User: How can a nanobody grip a helical surface where small hydrophobic side chains lie among charged ones? My target is a bacterial HMA domain-containing protein.

Target sequence: MMKTVIKIQGMTCGGCRQGVENALKRVPGVLSARVSLEEAQAEVDYDEKKTAPDELRAAVLEAGFTAE

Starting nanobody: QLQLVESGGGLVQPGGSLRLSCEASGFTVSSNNNAWYRQAPGKQRELVAFITDKGATLYADSVKGRFTISRDNAKNTVYLQMNSLRPEDTAIYYCAKLDIDPLGRYYYYWGKGTPVTVSS

A model of the two together, with the target as the first chain:
Amino acid sequence: MMKTVIKIQGMTCGGCRQGVENALKRVPGVLSARVSLEEAQAEVDYDEKKTAPDELRAAVLEAGFTAE
Amino acid sequence: QLQLVESGGGLVQPGGSLRLSCEASGFTVSSNNNAWYRQAPGKQRELVAFITDKGATLYADSVKGRFTISRDNAKNTVYLQMNSLRPEDTAIYYCAKLDIDPLGRYYYYWGKGTPVTVSS
Repeated sequence: MMKTVIKIQGMTCGGCRQGVENALKRVPGVLSARVSLEEAQAEVDYDEKKTAPDELRAAVLEAGFTAE
Repeated sequence: QLQLVESGGGLVQPGGSLRLSCEASGFTVSSNNNAWYRQAPGKQRELVAFITDKGATLYADSVKGRFTISRDNAKNTVYLQMNSLRPEDTAIYYCAKLDIDPLGRYYYYWGKGTPVTVSS
């Protein structure tokens, strides 16, 4: 069980937050994802045996946004 | 029916370069999400480089500035150019295709892997 914070660029529309949140929640091994427009970031709790931060960043990229 | 076949691995000295190739059949690389992963002995498989169906790219911090993912649509091939190689890059490198179906389910399709050893 681990937590990471992913900085996200390009979330400027009202639906963008939910789109990113849904994309992260679909990654196998993600336990929770909280996305903040104001902080331009996602806080993600995940099972480190199933996934890792770079895969979470890839999910954000696949959803159409830039992740750090 | 879907296949990914990696090649180009081998033994190289630190500071050297290799280009890995992943020839795809059964799908078009330019219309899909593709990735390179690696797995070193005793470690979990880790994402190295990712390219979306729209061409956006992402790299693991450990390889940024040294590795480049690209595609050649005419050859239906995904590449990983690896420069300034280090001993810690030693691993089996796997080409992967990531599908996300309409229900949001993740499917990975894996190649057989190509070993890379970086050693003096």

Model: It has to cover nonpolar surface while leaving nearby charges water or a polar partner. Binding effects and structures here are computational predictions, not experimental measurements. Numbering is sequential along each chain and follows no antibody scheme.

In the starting design, the binder's CDR2 lies against target R57, A58 and L61, while CDR3 meets target R26 and V27. In the framework, Y37 hydrogen-bonds to target E55, Q44 bonds to the backbone of target K49, and L47 rests against target D54 and E55.

User: With that as the working design, what does L58->Y in CDR2 do?

Model: It is predicted to bind much worse. Binder L58 rests against target R57. Tyrosine keeps that contact and adds packing and a hydrogen bond with target D54, so the contacts alone do not explain the loss.

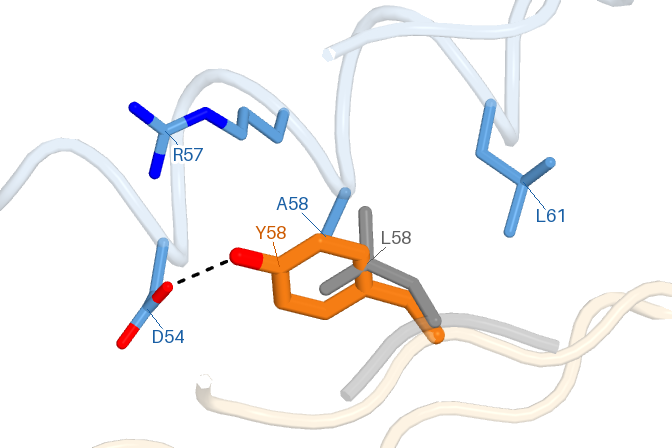
L58->Y is shown with the old side chain gray, the new one orange, and target D54, R57, A58 and L61 blue. These views use one predicted model apiece and draw its polar contacts as dashes; only those that persist from model to model count as bonds in the text.

User: What about N34->M in CDR1?

Model: This mutation is predicted to be neutral. Neither the polar asparagine nor the more hydrophobic methionine keeps steady contact with the target, and the working design stays as it is.

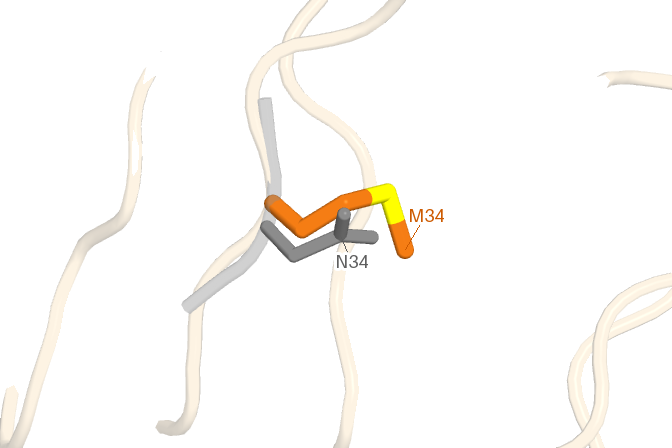
N34->M is shown with no target residue close enough to draw.

User: And F50->Q in CDR2 with G104->D in CDR3?

Model: The pair is strongly disfavored by the calculation. Binder F50 covers target A58, and G104 grazes target R26, but the variant cannot be placed reliably. A polar amide may be a poor cover for alanine's methyl group, though either mutation could be responsible.

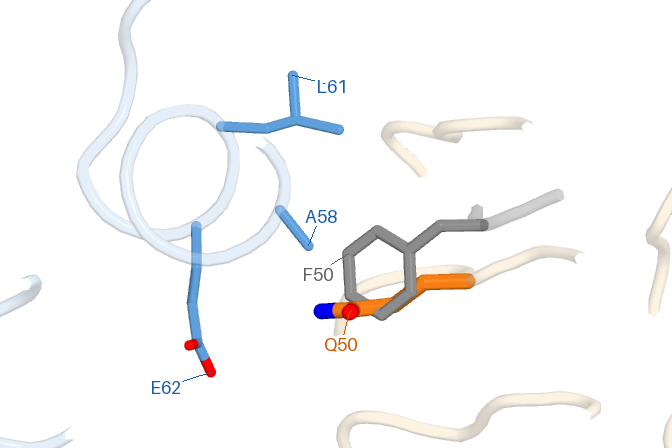
F50->Q is shown beside target A58, L61 and E62.

User: How does Y106->E in CDR3 fare?

Model: It is expected to reduce affinity greatly. Binder Y106 lies against target R26 and V27, and with glutamate the binding mode becomes uncertain. An acid might look suited to an arginine neighbor, but the result suggests that the ring's broad packing surface matters more.

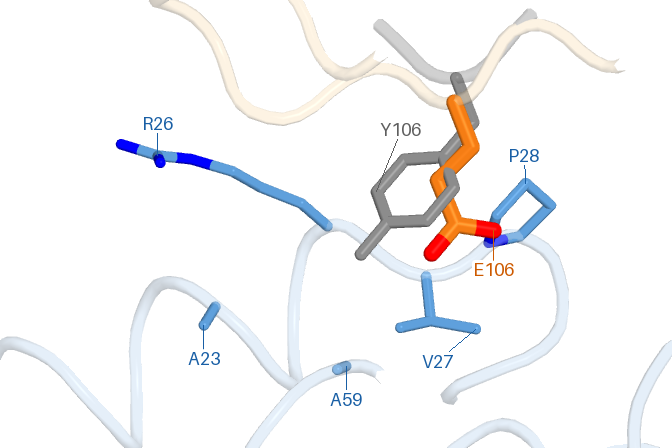
Y106->E is laid onto the working design's pose near target R26, V27 and A59.

User: What happens with F50->I alone?

Model: It comes out far behind in the prediction. The binder's ring over target A58 gives way to a smaller, branched side chain, and no dependable arrangement emerges. Hydrophobicity alone appears insufficient here, so phenylalanine's reach or flat shape probably matters.

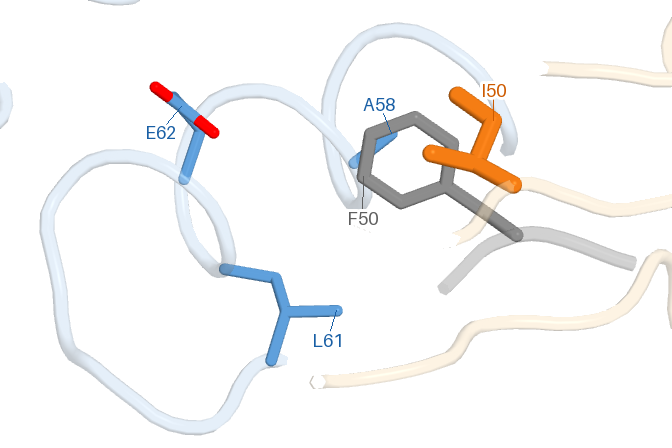
F50->I is shown with target A58, L61 and E62.

User: Suppose N33->W in CDR1 comes with Y108->E in CDR3?

Model: That variant is predicted to bind far worse. Binder N33 brushes target E62 and Y108 brushes target E55, while the new contacts are uncertain. Tryptophan could crowd the interface, or glutamate could repel E55, and the pair does not separate these possibilities.

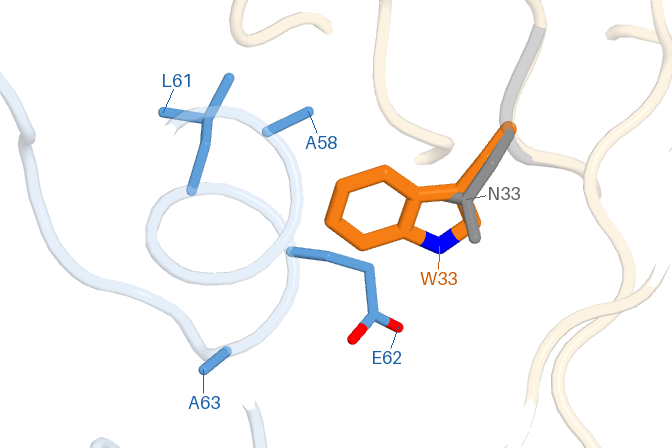
N33->W is overlaid on the working design's pose near target A58, L61 and E62.

User: What does T52->N do in CDR2?

Model: The calculation strongly disfavors it. Binder T52 sits against target L61, whereas the asparagine variant has no well-defined placement. Asparagine lacks threonine's methyl-bearing branch, which plausibly makes it a poorer neighbor for leucine.

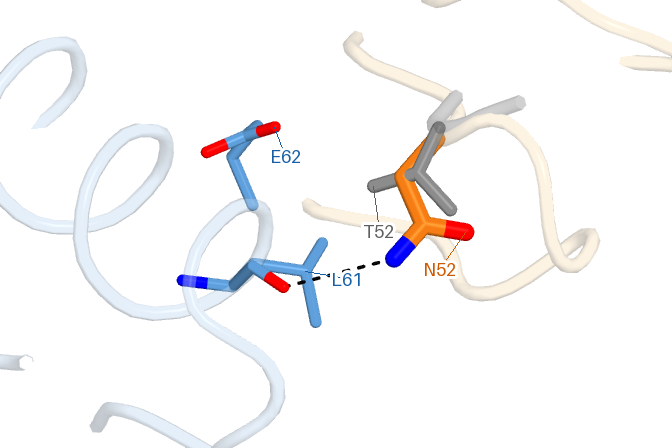
T52->N is shown next to target L61 and E62.

User: And F50->M together with L58->R?

Model: They are predicted to be highly deleterious. Binder F50 and L58 cover target A58 and R57 respectively, and where their replacements sit is unclear. Methionine gives up the rigid ring and arginine may bring like charges together, so both could contribute.

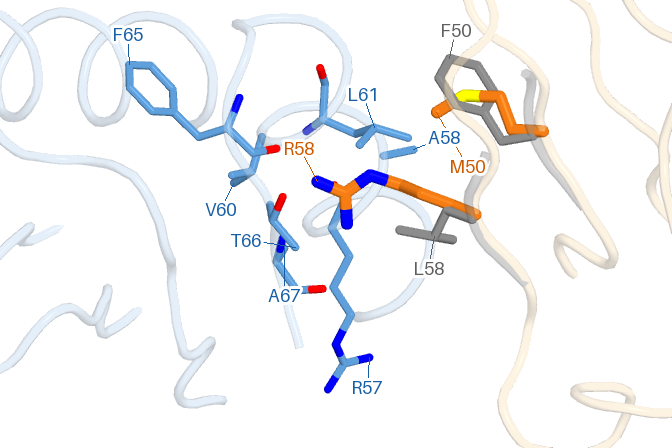
F50->M and L58->R are laid onto the working design's pose near target R57, A58 and L61.

User: What if L58->R is paired with T57->S, also in CDR2?

Model: This too falls far behind in the prediction, with no trustworthy binding mode. Binder T57 only skims target L61, while L58 lies along target R57. Repulsion between arginines would fit both variants carrying L58->R, although neither isolates it.

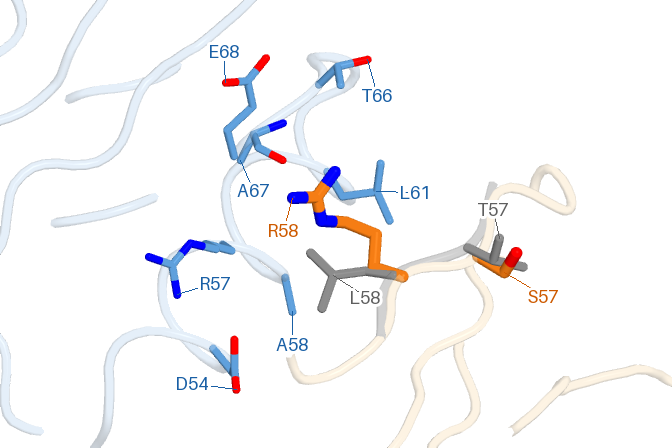
T57->S and L58->R are overlaid on the working design's pose near target D54, R57 and L61.

User: How about F50->I with T57->W?

Model: Much weaker binding is predicted. The original binder residues meet target A58 and, lightly, L61, but the new ones cannot be located with confidence. F50->I is already strongly disfavored alone, and adding a large ring at binder position 57 does not rescue it.

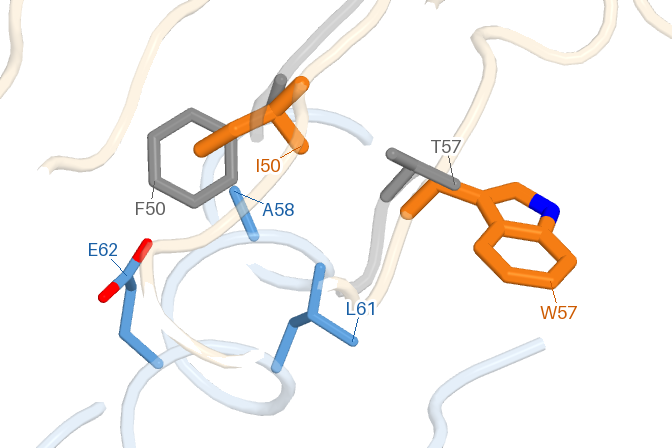
F50->I and T57->W are shown with target A58, L61 and E62.

User: What comes of L58->V?

Model: It is expected to reduce affinity sharply, and the variant's placement is uncertain. Valine may be too short to reach target R57 as binder L58 does. Since the larger tyrosine is also disfavored, leucine's particular shape seems to count.

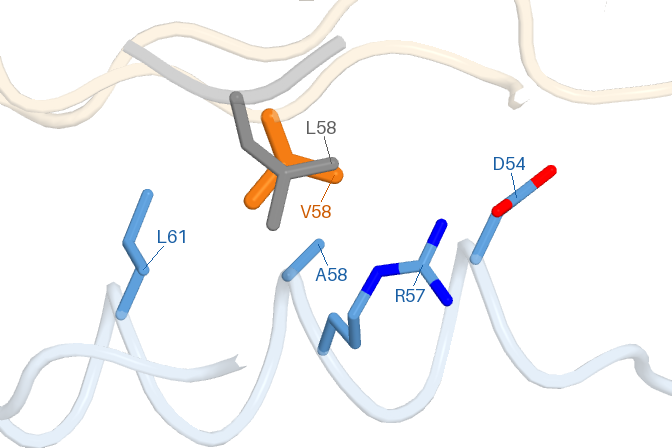
L58->V is shown among target D54, R57, A58 and L61.

User: And F50->V with T52->I?

Model: The variant is predicted to bind worse, though less severely than with F50->I alone. Binder V50 only grazes target A58 and E62, where F50 covers A58. Binder I52 keeps the contact with target L61 and adds E62, which binder L98 now also meets. This extra packing may partly offset the missing ring.

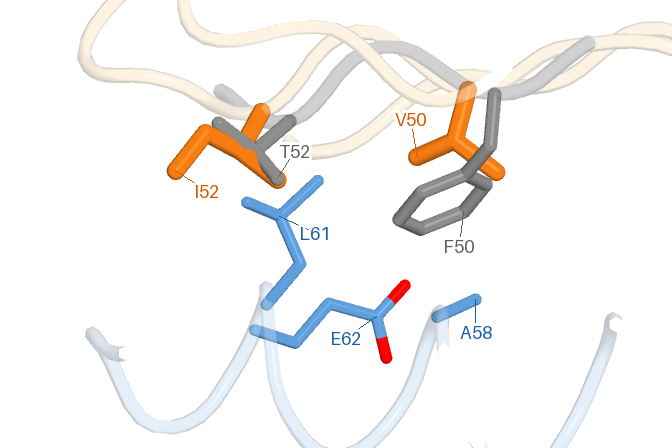
F50->V and T52->I are shown beside target A58, L61 and E62.

User: What about N34->M combined with D99->T in CDR3?

Model: This pair is favored by the calculation and becomes the working design. Neither position holds a steady target contact before or after, and binder L47 loses its contact with target E55, so the contacts do not explain the gain. Because N34->M is neutral alone, D99->T or the combination seems responsible, perhaps through loop shape or the removal of a negative charge from a binder facing an acidic surface.

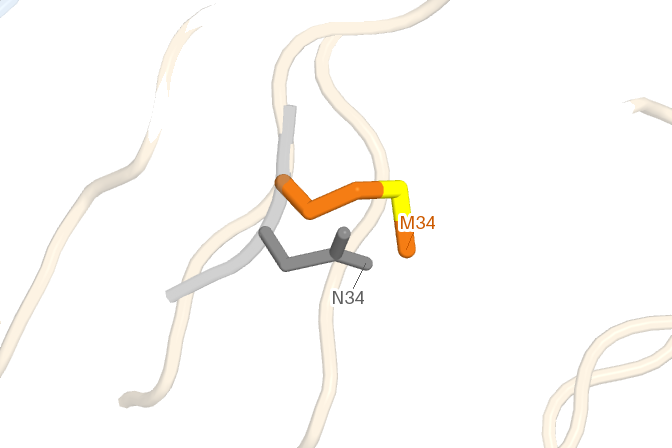
N34->M is shown without target residues, as none is near enough.

User: On that background, how do F50->E and T52->N fare?

Model: They come out far behind in the prediction, without a reliable binding mode. Binder F50 and T52 cover target A58 and L61, and polar replacements probably suit that nonpolar patch poorly. T52->N is disfavored alone on the earlier background, so glutamate's share is unknown.

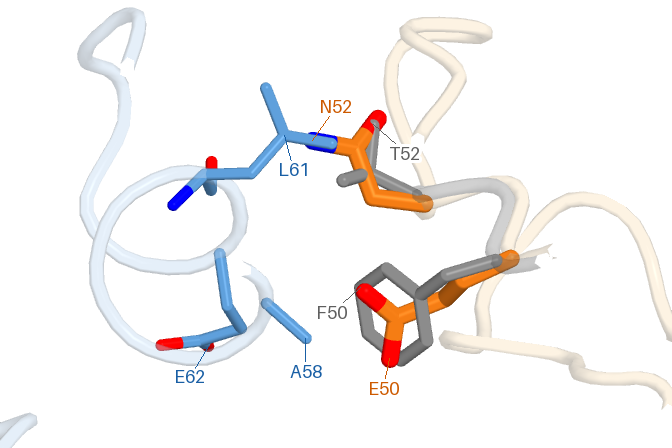
F50->E and T52->N are laid onto the working design's pose near target A58, L61 and E62.

User: And T52->W with T57->F?

Model: A large loss of affinity is expected. Binder T52 rests against target L61 and T57 lightly touches it, while the placement of the aromatic replacements is unresolved. The rings could suit leucine chemically yet be too bulky for the space.

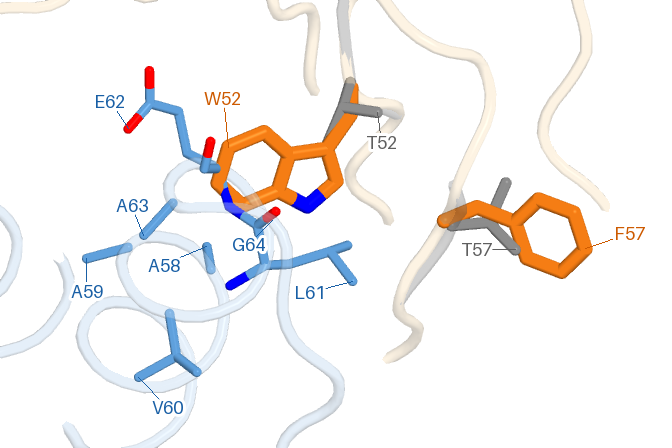
T52->W and T57->F are overlaid on the working design's pose near target A58, L61 and E62.

User: What do F50->L and Y106->W do together?

Model: They are strongly disfavored by the calculation, and the variant's contacts are uncertain. In the working design, binder F50 covers target A58. Binder Y106 now lies against target R26, V27 and A59, hydrogen-bonds to E62, and makes a backbone-to-backbone hydrogen bond with R26. Tryptophan may disturb that fit and leucine lacks F50's flat face, but their effects cannot be separated.

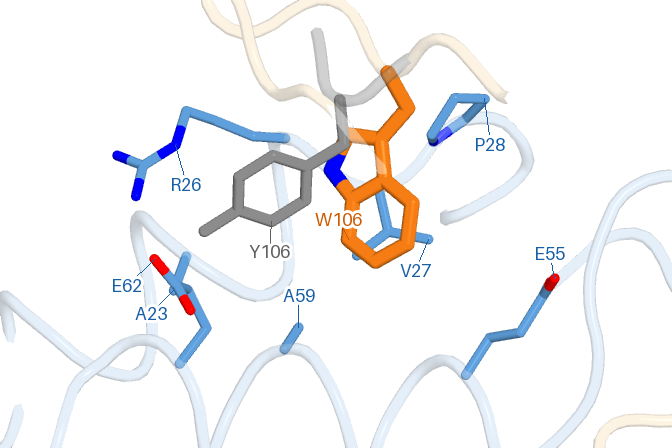
Y106->W is shown with target R26, V27, A59 and E62.

User: What happens with N33->S in CDR1?

Model: It is predicted to bind better and is carried forward. Binder N33 only brushes target E62, whereas S33 hydrogen-bonds to it, perhaps because the shorter side chain positions its hydroxyl well for the carboxylate. Binder Y106 gives up its own hydrogen bond to E62 and gains contact with target A23, while binder L98 settles against E62.

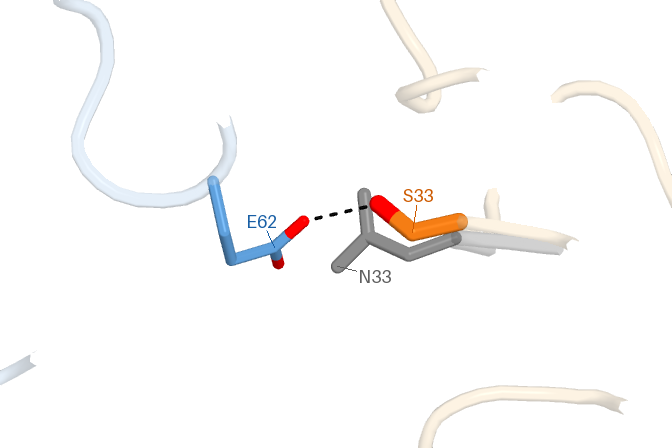
N33->S is shown beside target E62.

User: Which design ranks highest overall?

Model: The one carrying N33->S, N34->M and D99->T. It is predicted to bind far better than the start, and its interface is modelled with confidence.

Final sequence: QLQLVESGGGLVQPGGSLRLSCEASGFTVSSNSMAWYRQAPGKQRELVAFITDKGATLYADSVKGRFTISRDNAKNTVYLQMNSLRPEDTAIYYCAKLTIDPLGRYYYYWGKGTPVTVSS

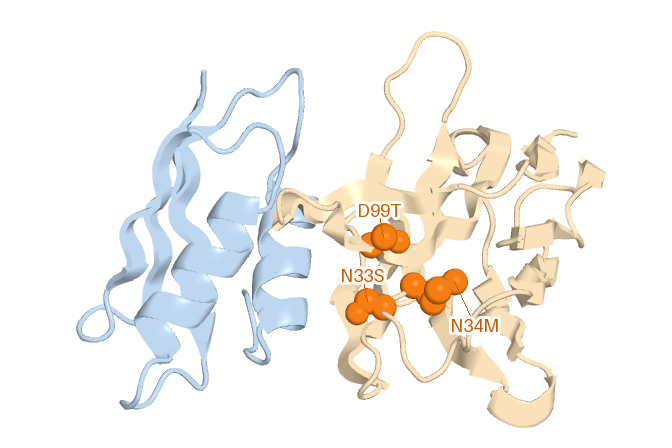
The final complex shows the target in pale blue and the binder in pale orange, with side chains that differ from the start as orange spheres.

User: So what does this target want from a binder?

Model: The predictions favor closely fitted cover for its helical surface. In CDR2, that means aromatic F50 over target A58 and L61, compact T52 and A56 against L61, and L58 along target R57. In CDR3, they favor Y106, which spans target A23, R26, V27, A59 and E62.

The target's acids take neutral partners: binder S33 and Y37 hydrogen-bond to E62 and E55 respectively, while binder L98 and L47 lie against E62 and D54. Away from direct contact, binder M34 and T99 are favored as a pair.

The predictions argue against replacing the binder's F50 ring, resizing L58, or putting asparagine at 52 or an acid at 106. On the less direct evidence of paired mutations, they also discourage arginine at binder position 58 and bulky aromatics at 33, 52 or 57.